# Reading a minibinder interface on shikimate kinase

The target is a Bacillales shikimate kinase, an enzyme of the pathway that makes aromatic amino acids.

Target sequence: MGVIFVTGLSGVGKTSVLRKLENEGYDVVDTDEHGFTKKITTVEGEEIVWDEEKISHLIERRKRSHLVLSGCYSNQGKFYQSFDYVVLLEVPLDVMLDRVNQRDTNPYGKHPGERAAIIESFTYVLPKLRASANVVIDTSKVGISETADRLKSLMIIANQVRI

Starting binder, 80 residues: QENKEIFITFKSEFKDFLRFVRRLKKRKGSDSAELLDLIQSFLNQMLDKFEEIREAGDKELLKAFLEMFKEFKEFQKEFR

The predicted pose of the binder on its target:
Amino acid sequence: MGVIFVTGLSGVGKTSVLRKLENEGYDVVDTDEHGFTKKITTVEGEEIVWDEEKISHLIERRKRSHLVLSGCYSNQGKFYQSFDYVVLLEVPLDVMLDRVNQRDTNPYGKHPGERAAIIESFTYVLPKLRASANVVIDTSKVGISETADRLKSLMIIANQVRI
Amino acid sequence: QENKEIFITFKSEFKDFLRFVRRLKKRKGSDSAELLDLIQSFLNQMLDKFEEIREAGDKELLKAFLEMFKEFKEFQKEFR
């Protein structure tokens, strides 16, 4: 019974790690899907953020089920007290851009404006994610299987602390 | 017996690490990138060692490591 949050910029391996954990019987939620986000208006334009009511309900309903959720949204920090561990997955910028370019099913990084947004996030968002994380894993050095193993260890630790 | 000695050594290293980082915090500030990197490097070593102990099935040693993780989690709050 614990809640692990996996965050990181596009291309760091969040989806691959969650898929592996799901295949091993963990309760996983990729918050990029299934209506956990909404659009808001900011001074810089429209932004996709977590729907905070839906995220709150998700955490409350599933905290008994070894929940692993993933996402990277500007309002996620409001929920860090609800997570037993916040895990940042990161890679060097050139690795991140290469991974996004190699994904045929995700067009996010193929548009020039979207690539610029990824680079800007690496420059201005990633340091804040690193400072707020409990655990930081460089997925260019640590494979998906080993990353999943570390997340499973964190879930075991979280369950013992709660009990 | 060998696992117990390895744990005692690691626990001593853990205590020394916490002391070292607290001293360095006084010199560099709590948000230093160097401090955060040191904390992450040690934490990942702890996780690797924990996994080894879990695979070996030593339940008493596993419980002792869990207490170190509780202490480390409280320690990390000093840097937020």

The site includes a strand carrying V135 and V136, neighboring Y85, and a helical stretch from D149 to V161. Helices 2 and 3 of the binder face it. Every residue named here with a number above 80 is the target's, and the rest are the binder's.

All structures and binding outcomes here are computed, not measured. Each variant is built on, and compared with, the best design so far, called the template.

## Helix 2 and its neighbors

R54, in the loop after helix 2, rests against target I156. If R54Y were made, would predicted binding suffer?

Prediction: no, it would hold steady. Tyrosine also lies against I156, so the ring seems an adequate substitute for arginine's carbon chain. The template stays.

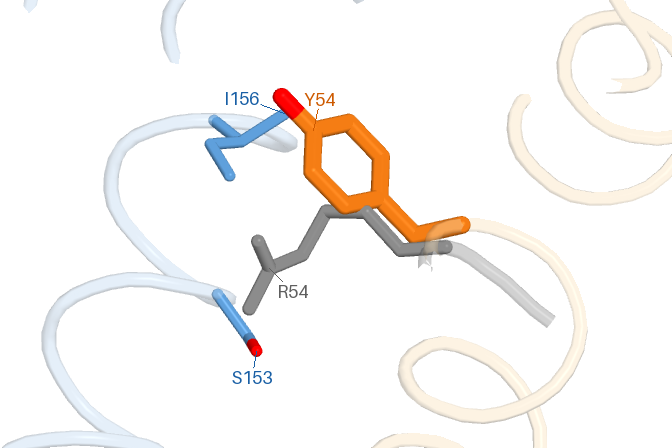
R54Y beside S153 and I156, with the old side chain gray, the new one orange and target residues blue. Each close-up shows one of several predicted models, with close polar atoms joined by dashes; the text goes by what most predictions agree on, which may be fewer bonds.

L18 has no lasting target contact, L43 touches V135, and Q76 lies against N134, hydrogen-bonding to its backbone. Does L18M+L43M+Q76M improve predicted binding?

Prediction: no, it's roughly neutral. M18 remains uninvolved, M43 adds contact with Y85, and M76 touches N134 without the hydrogen bond. Gains and losses may cancel, and the template stays.

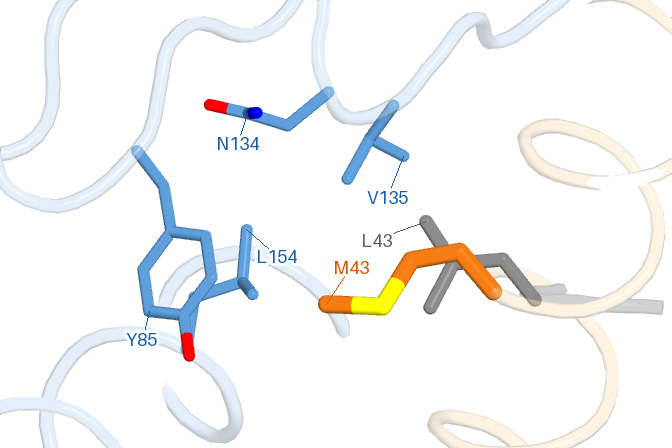
L43M with target Y85, N134, V135 and L154.

N44 hydrogen-bonds to R150 and the V136 backbone, F50 covers S153, I156 and I157, and K70 touches V161. Does N44S+F50M+K70E leave modelled binding intact?

Prediction: no, it impairs binding severely. The binder finds no reliable placement. A shortened polar side chain, a lost ring and a reversed charge are all possible causes.

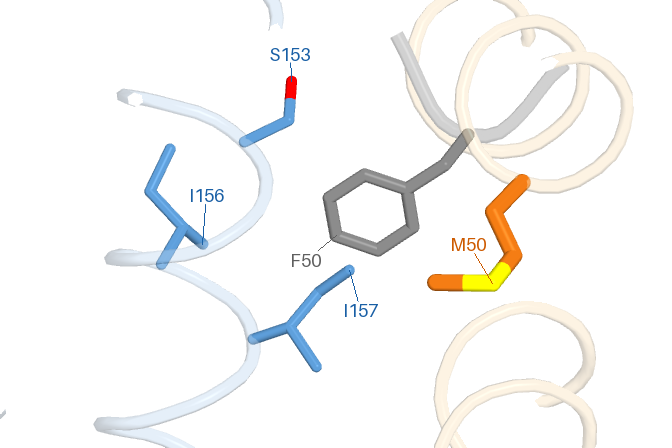
F50M with target S153, I156 and I157.

Return to L43, which sits against V135. Does L43M alone make this a better binder in the model?

Prediction: yes, it does, and it becomes the template. Methionine touches Y85 as well as V135, while Q40 rearranges its backbone hydrogen bonds and D37 loses its salt bridge to R130. A longer, flexible nonpolar chain probably fits this patch better. In hindsight, L18M, Q76M or both appear to have offset that benefit.

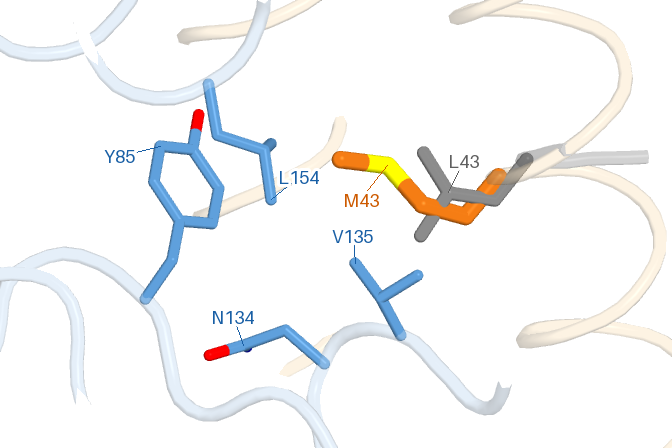
L43M near target Y85, N134, V135 and L154.

## The polar rim

R80, at the binder's C-terminus, only grazes A131, S132 and N134. Is the R80Q variant expected to bind more tightly than the template?

Prediction: no; binding is essentially unchanged. Glutamine just brushes N134, and so peripheral a position probably contributes little. The template stays.

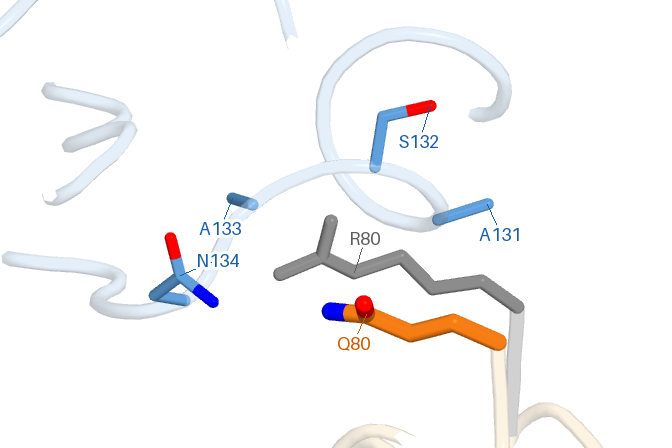
R80Q beside target A131, S132, A133 and N134.

In this template, D48 sits near the like-charged E146, E51 hydrogen-bonds to S153, and K70 has no stable contact. If D48K+E51Y+K70M were made, would predicted binding suffer?

Prediction: yes, it would. K48 and M70 scarcely reach the target, and Y51 loses the S153 bond without finding another partner. Removing both acids near the positive R150 may cost more than relieving the repulsion from E146 gains.

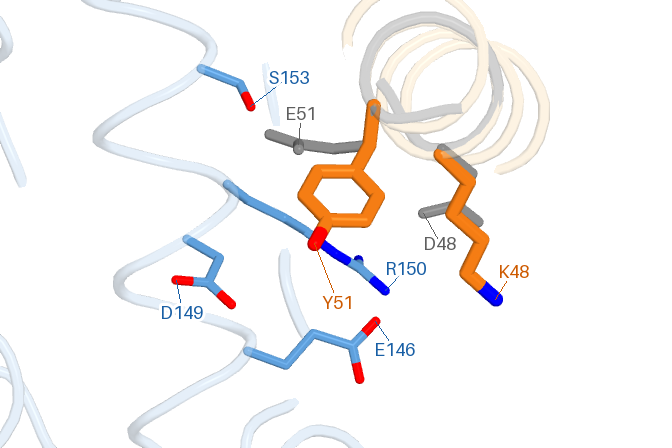
D48K and E51Y with target E146, D149, R150 and S153.

## Helix 2 along the target strand

M43 lies against Y85 and V135. Does M43H improve modelled binding?

Prediction: no, it makes binding much worse. Histidine keeps both neighbors and hydrogen-bonds to the N134 backbone, while Q76 loses its own bond there. The contacts hardly explain so large a drop, though a rigid, polar ring may be costly to bury here.

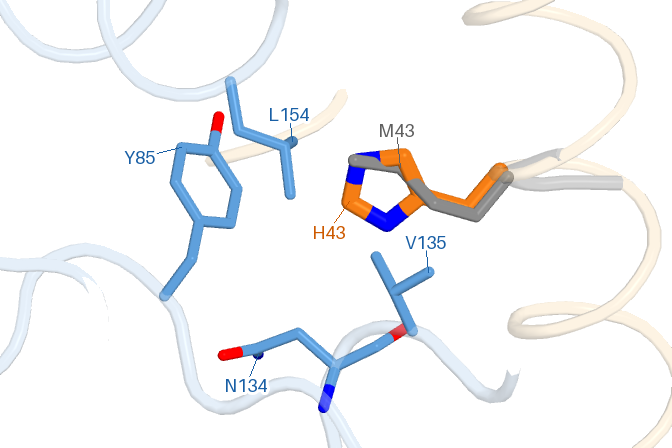
M43H with target Y85, N134, V135 and L154.

One helical turn along, L47 meets L154. Does L47A leave predicted binding intact?

Prediction: no, it impairs binding badly, leaving no dependable model of the complex. Alanine probably cannot reach L154 and leaves a gap in the hydrophobic center of the interface.

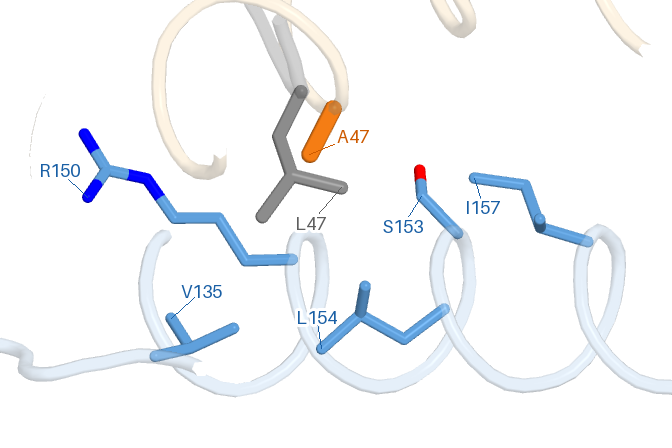
L47A with target V135, R150, S153, L154 and I157.

Consider M43 again, against Y85 and V135. Does M43K make this a better binder in the model?

Prediction: no, a far worse one, with no credible docking. Lysine is long and flexible like methionine, so the likely problem is burying its charge against nonpolar neighbors.

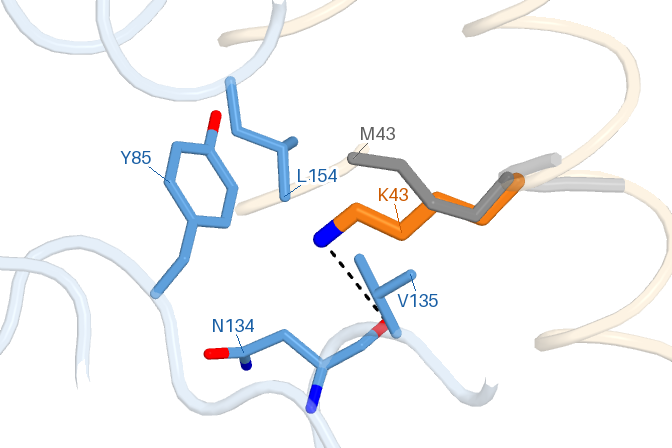
M43K with target Y85, N134, V135 and L154.

Q40 touches V136 and hydrogen-bonds to the backbones of R130 and A133. Is the Q40W variant expected to bind more tightly than the template?

Prediction: no; binding is essentially unchanged. Tryptophan spreads over R130, V135 and V136 and retains a bond to A133. Added surface may compensate for the lost R130 bond. The template stays.

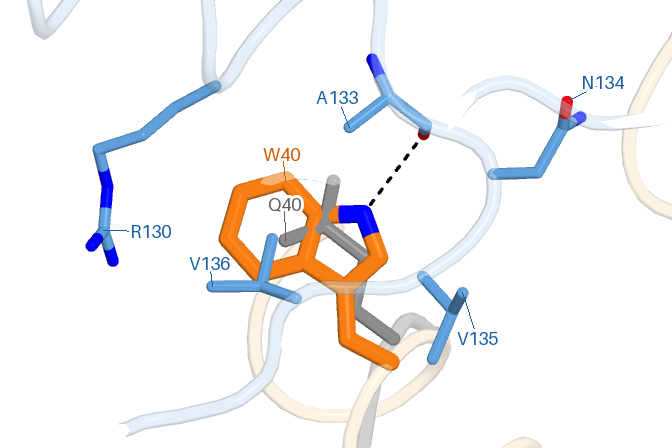
Q40W with target R130, A133, N134, V135 and V136.

## The surface around I157 and Y85

F69, on helix 3, leans on I157. If F69M were made, would predicted binding suffer?

Prediction: no, it would hold steady. Methionine preserves the I157 contact, suggesting that nonpolar bulk serves here without a ring. The template keeps F69.

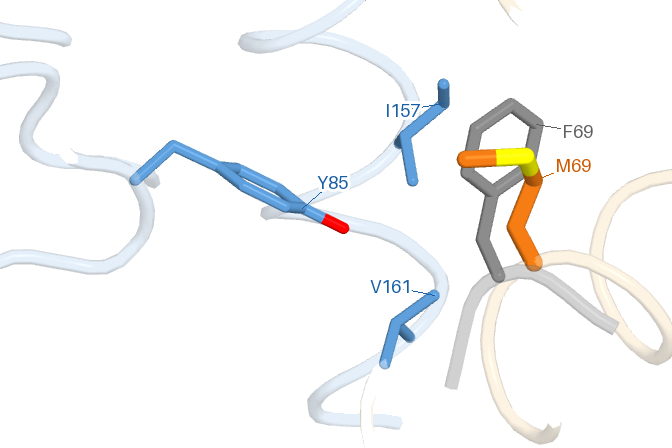
F69M with target Y85, I157 and V161.

L36 touches A131, F69 touches I157, and K70 has no regular partner. Does L36A+F69Y+K70D improve modelled binding?

Prediction: no, it makes binding much worse, and the binder's position becomes uncertain. Lost bulk at 36, a buried hydroxyl at 69 or the acid at 70 could each contribute. Both variants with an acid at 70 fare badly, but neither isolates it.

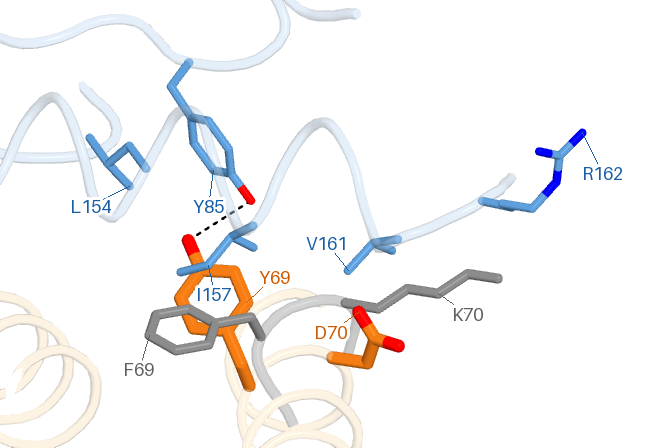
F69Y and K70D with target Y85, L154, I157, V161 and R162.

M43 contacts Y85 and V135, F50 lies on the target helix, and E51 hydrogen-bonds to S153. Does M43R+F50I+E51Q leave predicted binding intact?

Prediction: no, it impairs binding severely, and no trustworthy complex emerges. Given the lysine result, a charge at 43 is a strong suspect, although the other mutations may share the blame.

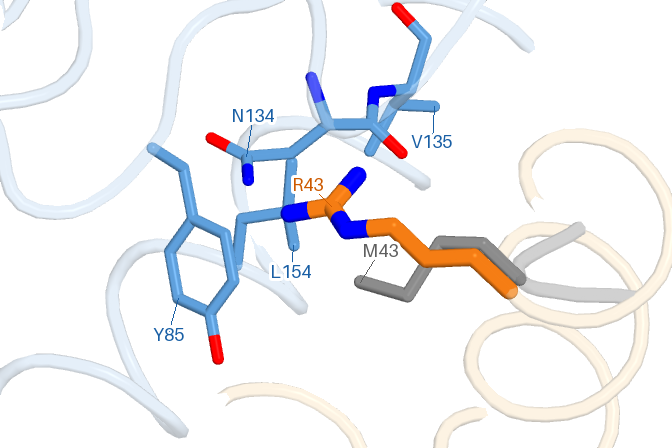
M43R, with the variant laid onto the template's pose, beside target Y85, N134, V135 and L154.

D48 is near E146, E51 bonds to S153, and K73 lies along Y85 while hydrogen-bonding to the D84 backbone. Does D48N+E51L+K73Y make this a better binder in the model?

Prediction: no, a worse one. N48 bonds to R150, L51 touches D149 and Y73 keeps Y85, but the bonds to S153 and D84 disappear. Those losses, or again the removal of both acids, may outweigh the new contacts.

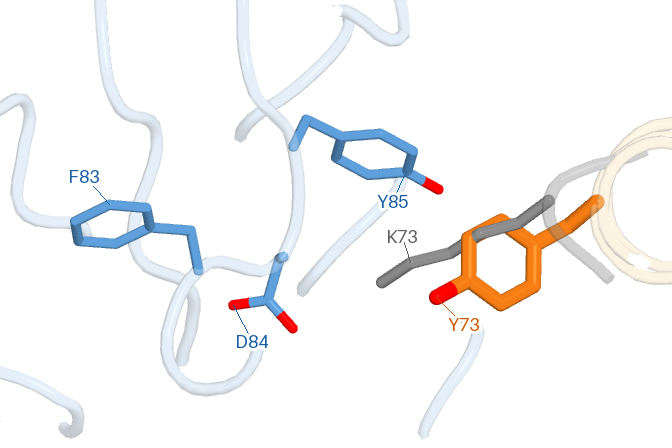
K73Y with target F83, D84 and Y85.

F50 is the ring facing S153, I156 and I157 on the target helix. Is the F50E variant expected to bind more tightly than the template?

Prediction: no; binding is far weaker, with no convincing bound arrangement. A carboxylate is presumably a poor cover for isoleucines. Every variant that replaces F50 fares very badly, though only this one changes it alone.

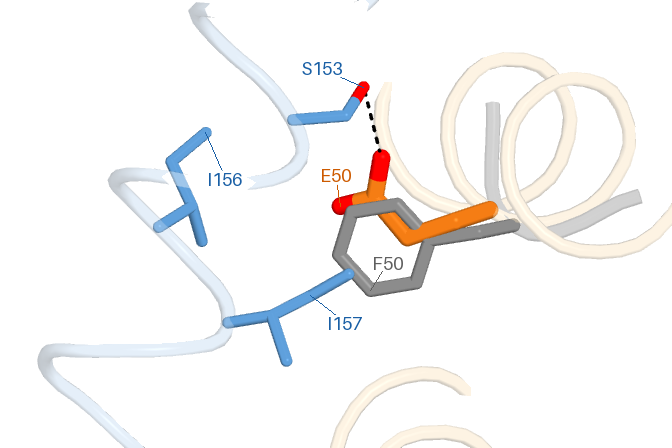
F50E with target S153, I156 and I157.

## Along the target helix, from R150 to V161

L66, on helix 3, presses against I157 and Q160. If L66A were made, would predicted binding suffer?

Prediction: no, it would actually improve, and this becomes the template. Alanine still reaches both residues. Elsewhere, L47 gains V135, M43 trades Y85 for N134, R54 bonds to the D149 backbone, and E51 lets go of S153. A smaller side chain may let the binder settle more comfortably.

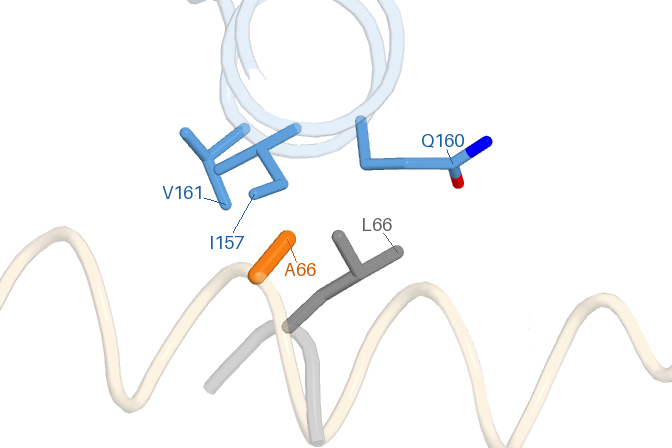
L66A with target I157, Q160 and V161.

N44 hydrogen-bonds to R150 and the V136 backbone. Does N44L improve modelled binding?

Prediction: no, it's roughly neutral. Leucine gives up those bonds and rests against R150, so nonpolar contact apparently can stand in for them. The template keeps N44.

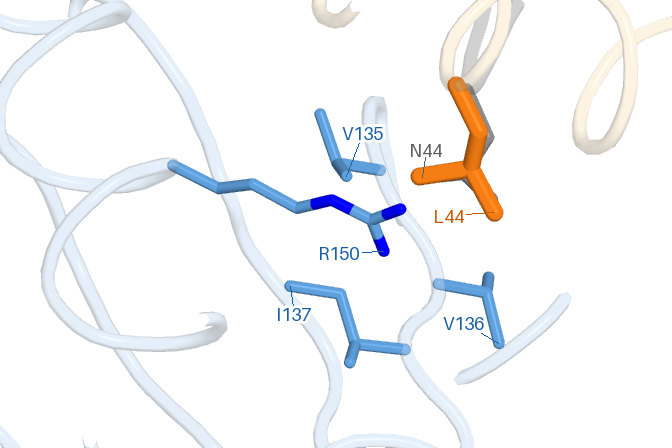
N44L with target V135, V136, I137 and R150.

R54 now touches I156 and hydrogen-bonds to S153 and the D149 backbone. E67 skims V161, and K70 rests on it. Does R54Y+E67G+K70R leave predicted binding intact?

Prediction: yes, and it improves it, so all three mutations are kept. Y54 lies on I156, G67 makes no lasting contact, and R70 holds V161. E51 gains a salt bridge to R150 and regains S153, while D48 no longer sits close to E146. Better charge pairing may explain the gain, but no single mutation can claim it, and R54Y alone was neutral on the starting design.

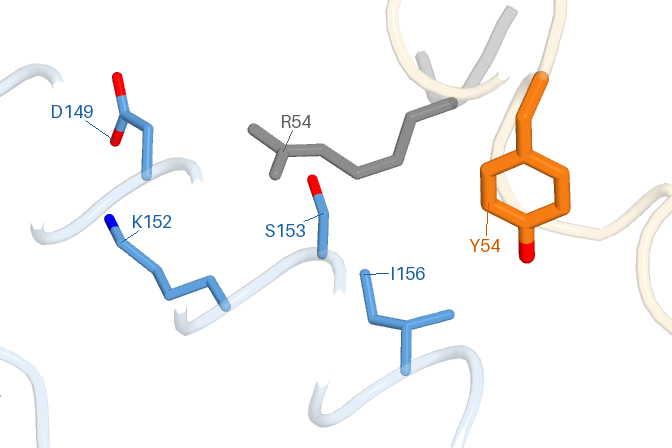
R54Y with target D149, K152, S153 and I156.

## The whole interface

That variant is the best overall. It carries L43M+R54Y+L66A+E67G+K70R and is predicted to bind far better than the starting design, with a confidently modelled interface.

Final binder: QENKEIFITFKSEFKDFLRFVRRLKKRKGSDSAELLDLIQSFMNQMLDKFEEIYEAGDKELLKAFAGMFREFKEFQKEFR

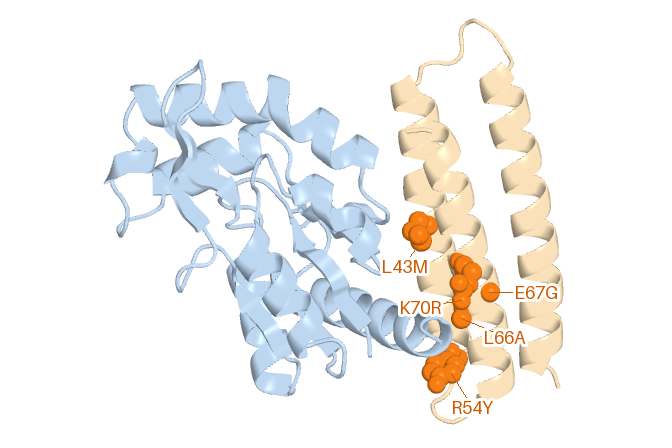
The final complex, with the target pale blue, the binder pale orange and the side chains that differ from the start as orange spheres.

For this target, the predictions favor a hydrophobic center on helix 2: methionine at 43 against V135, leucine at 47 against L154, and phenylalanine at 50 against I157. Helix 3 does well with a small residue at 66 and either phenylalanine or methionine at 69.

Around that center, they favor keeping D48 and E51, which pair with R150 in the final model, along with K73 and Q76, which bond to the target backbone. Tyrosine at 54, glycine at 67 and arginine at 70 are favored as a set. The evidence for all these surrounding positions comes largely from combined mutations. Positions 40, 44 and 80 each tolerate the substitution tried there alone.

The clearest things to avoid are a positive charge or histidine at 43, a side chain as small as alanine at 47, and an acid at 50. An acid at 70 is suspect but untested alone.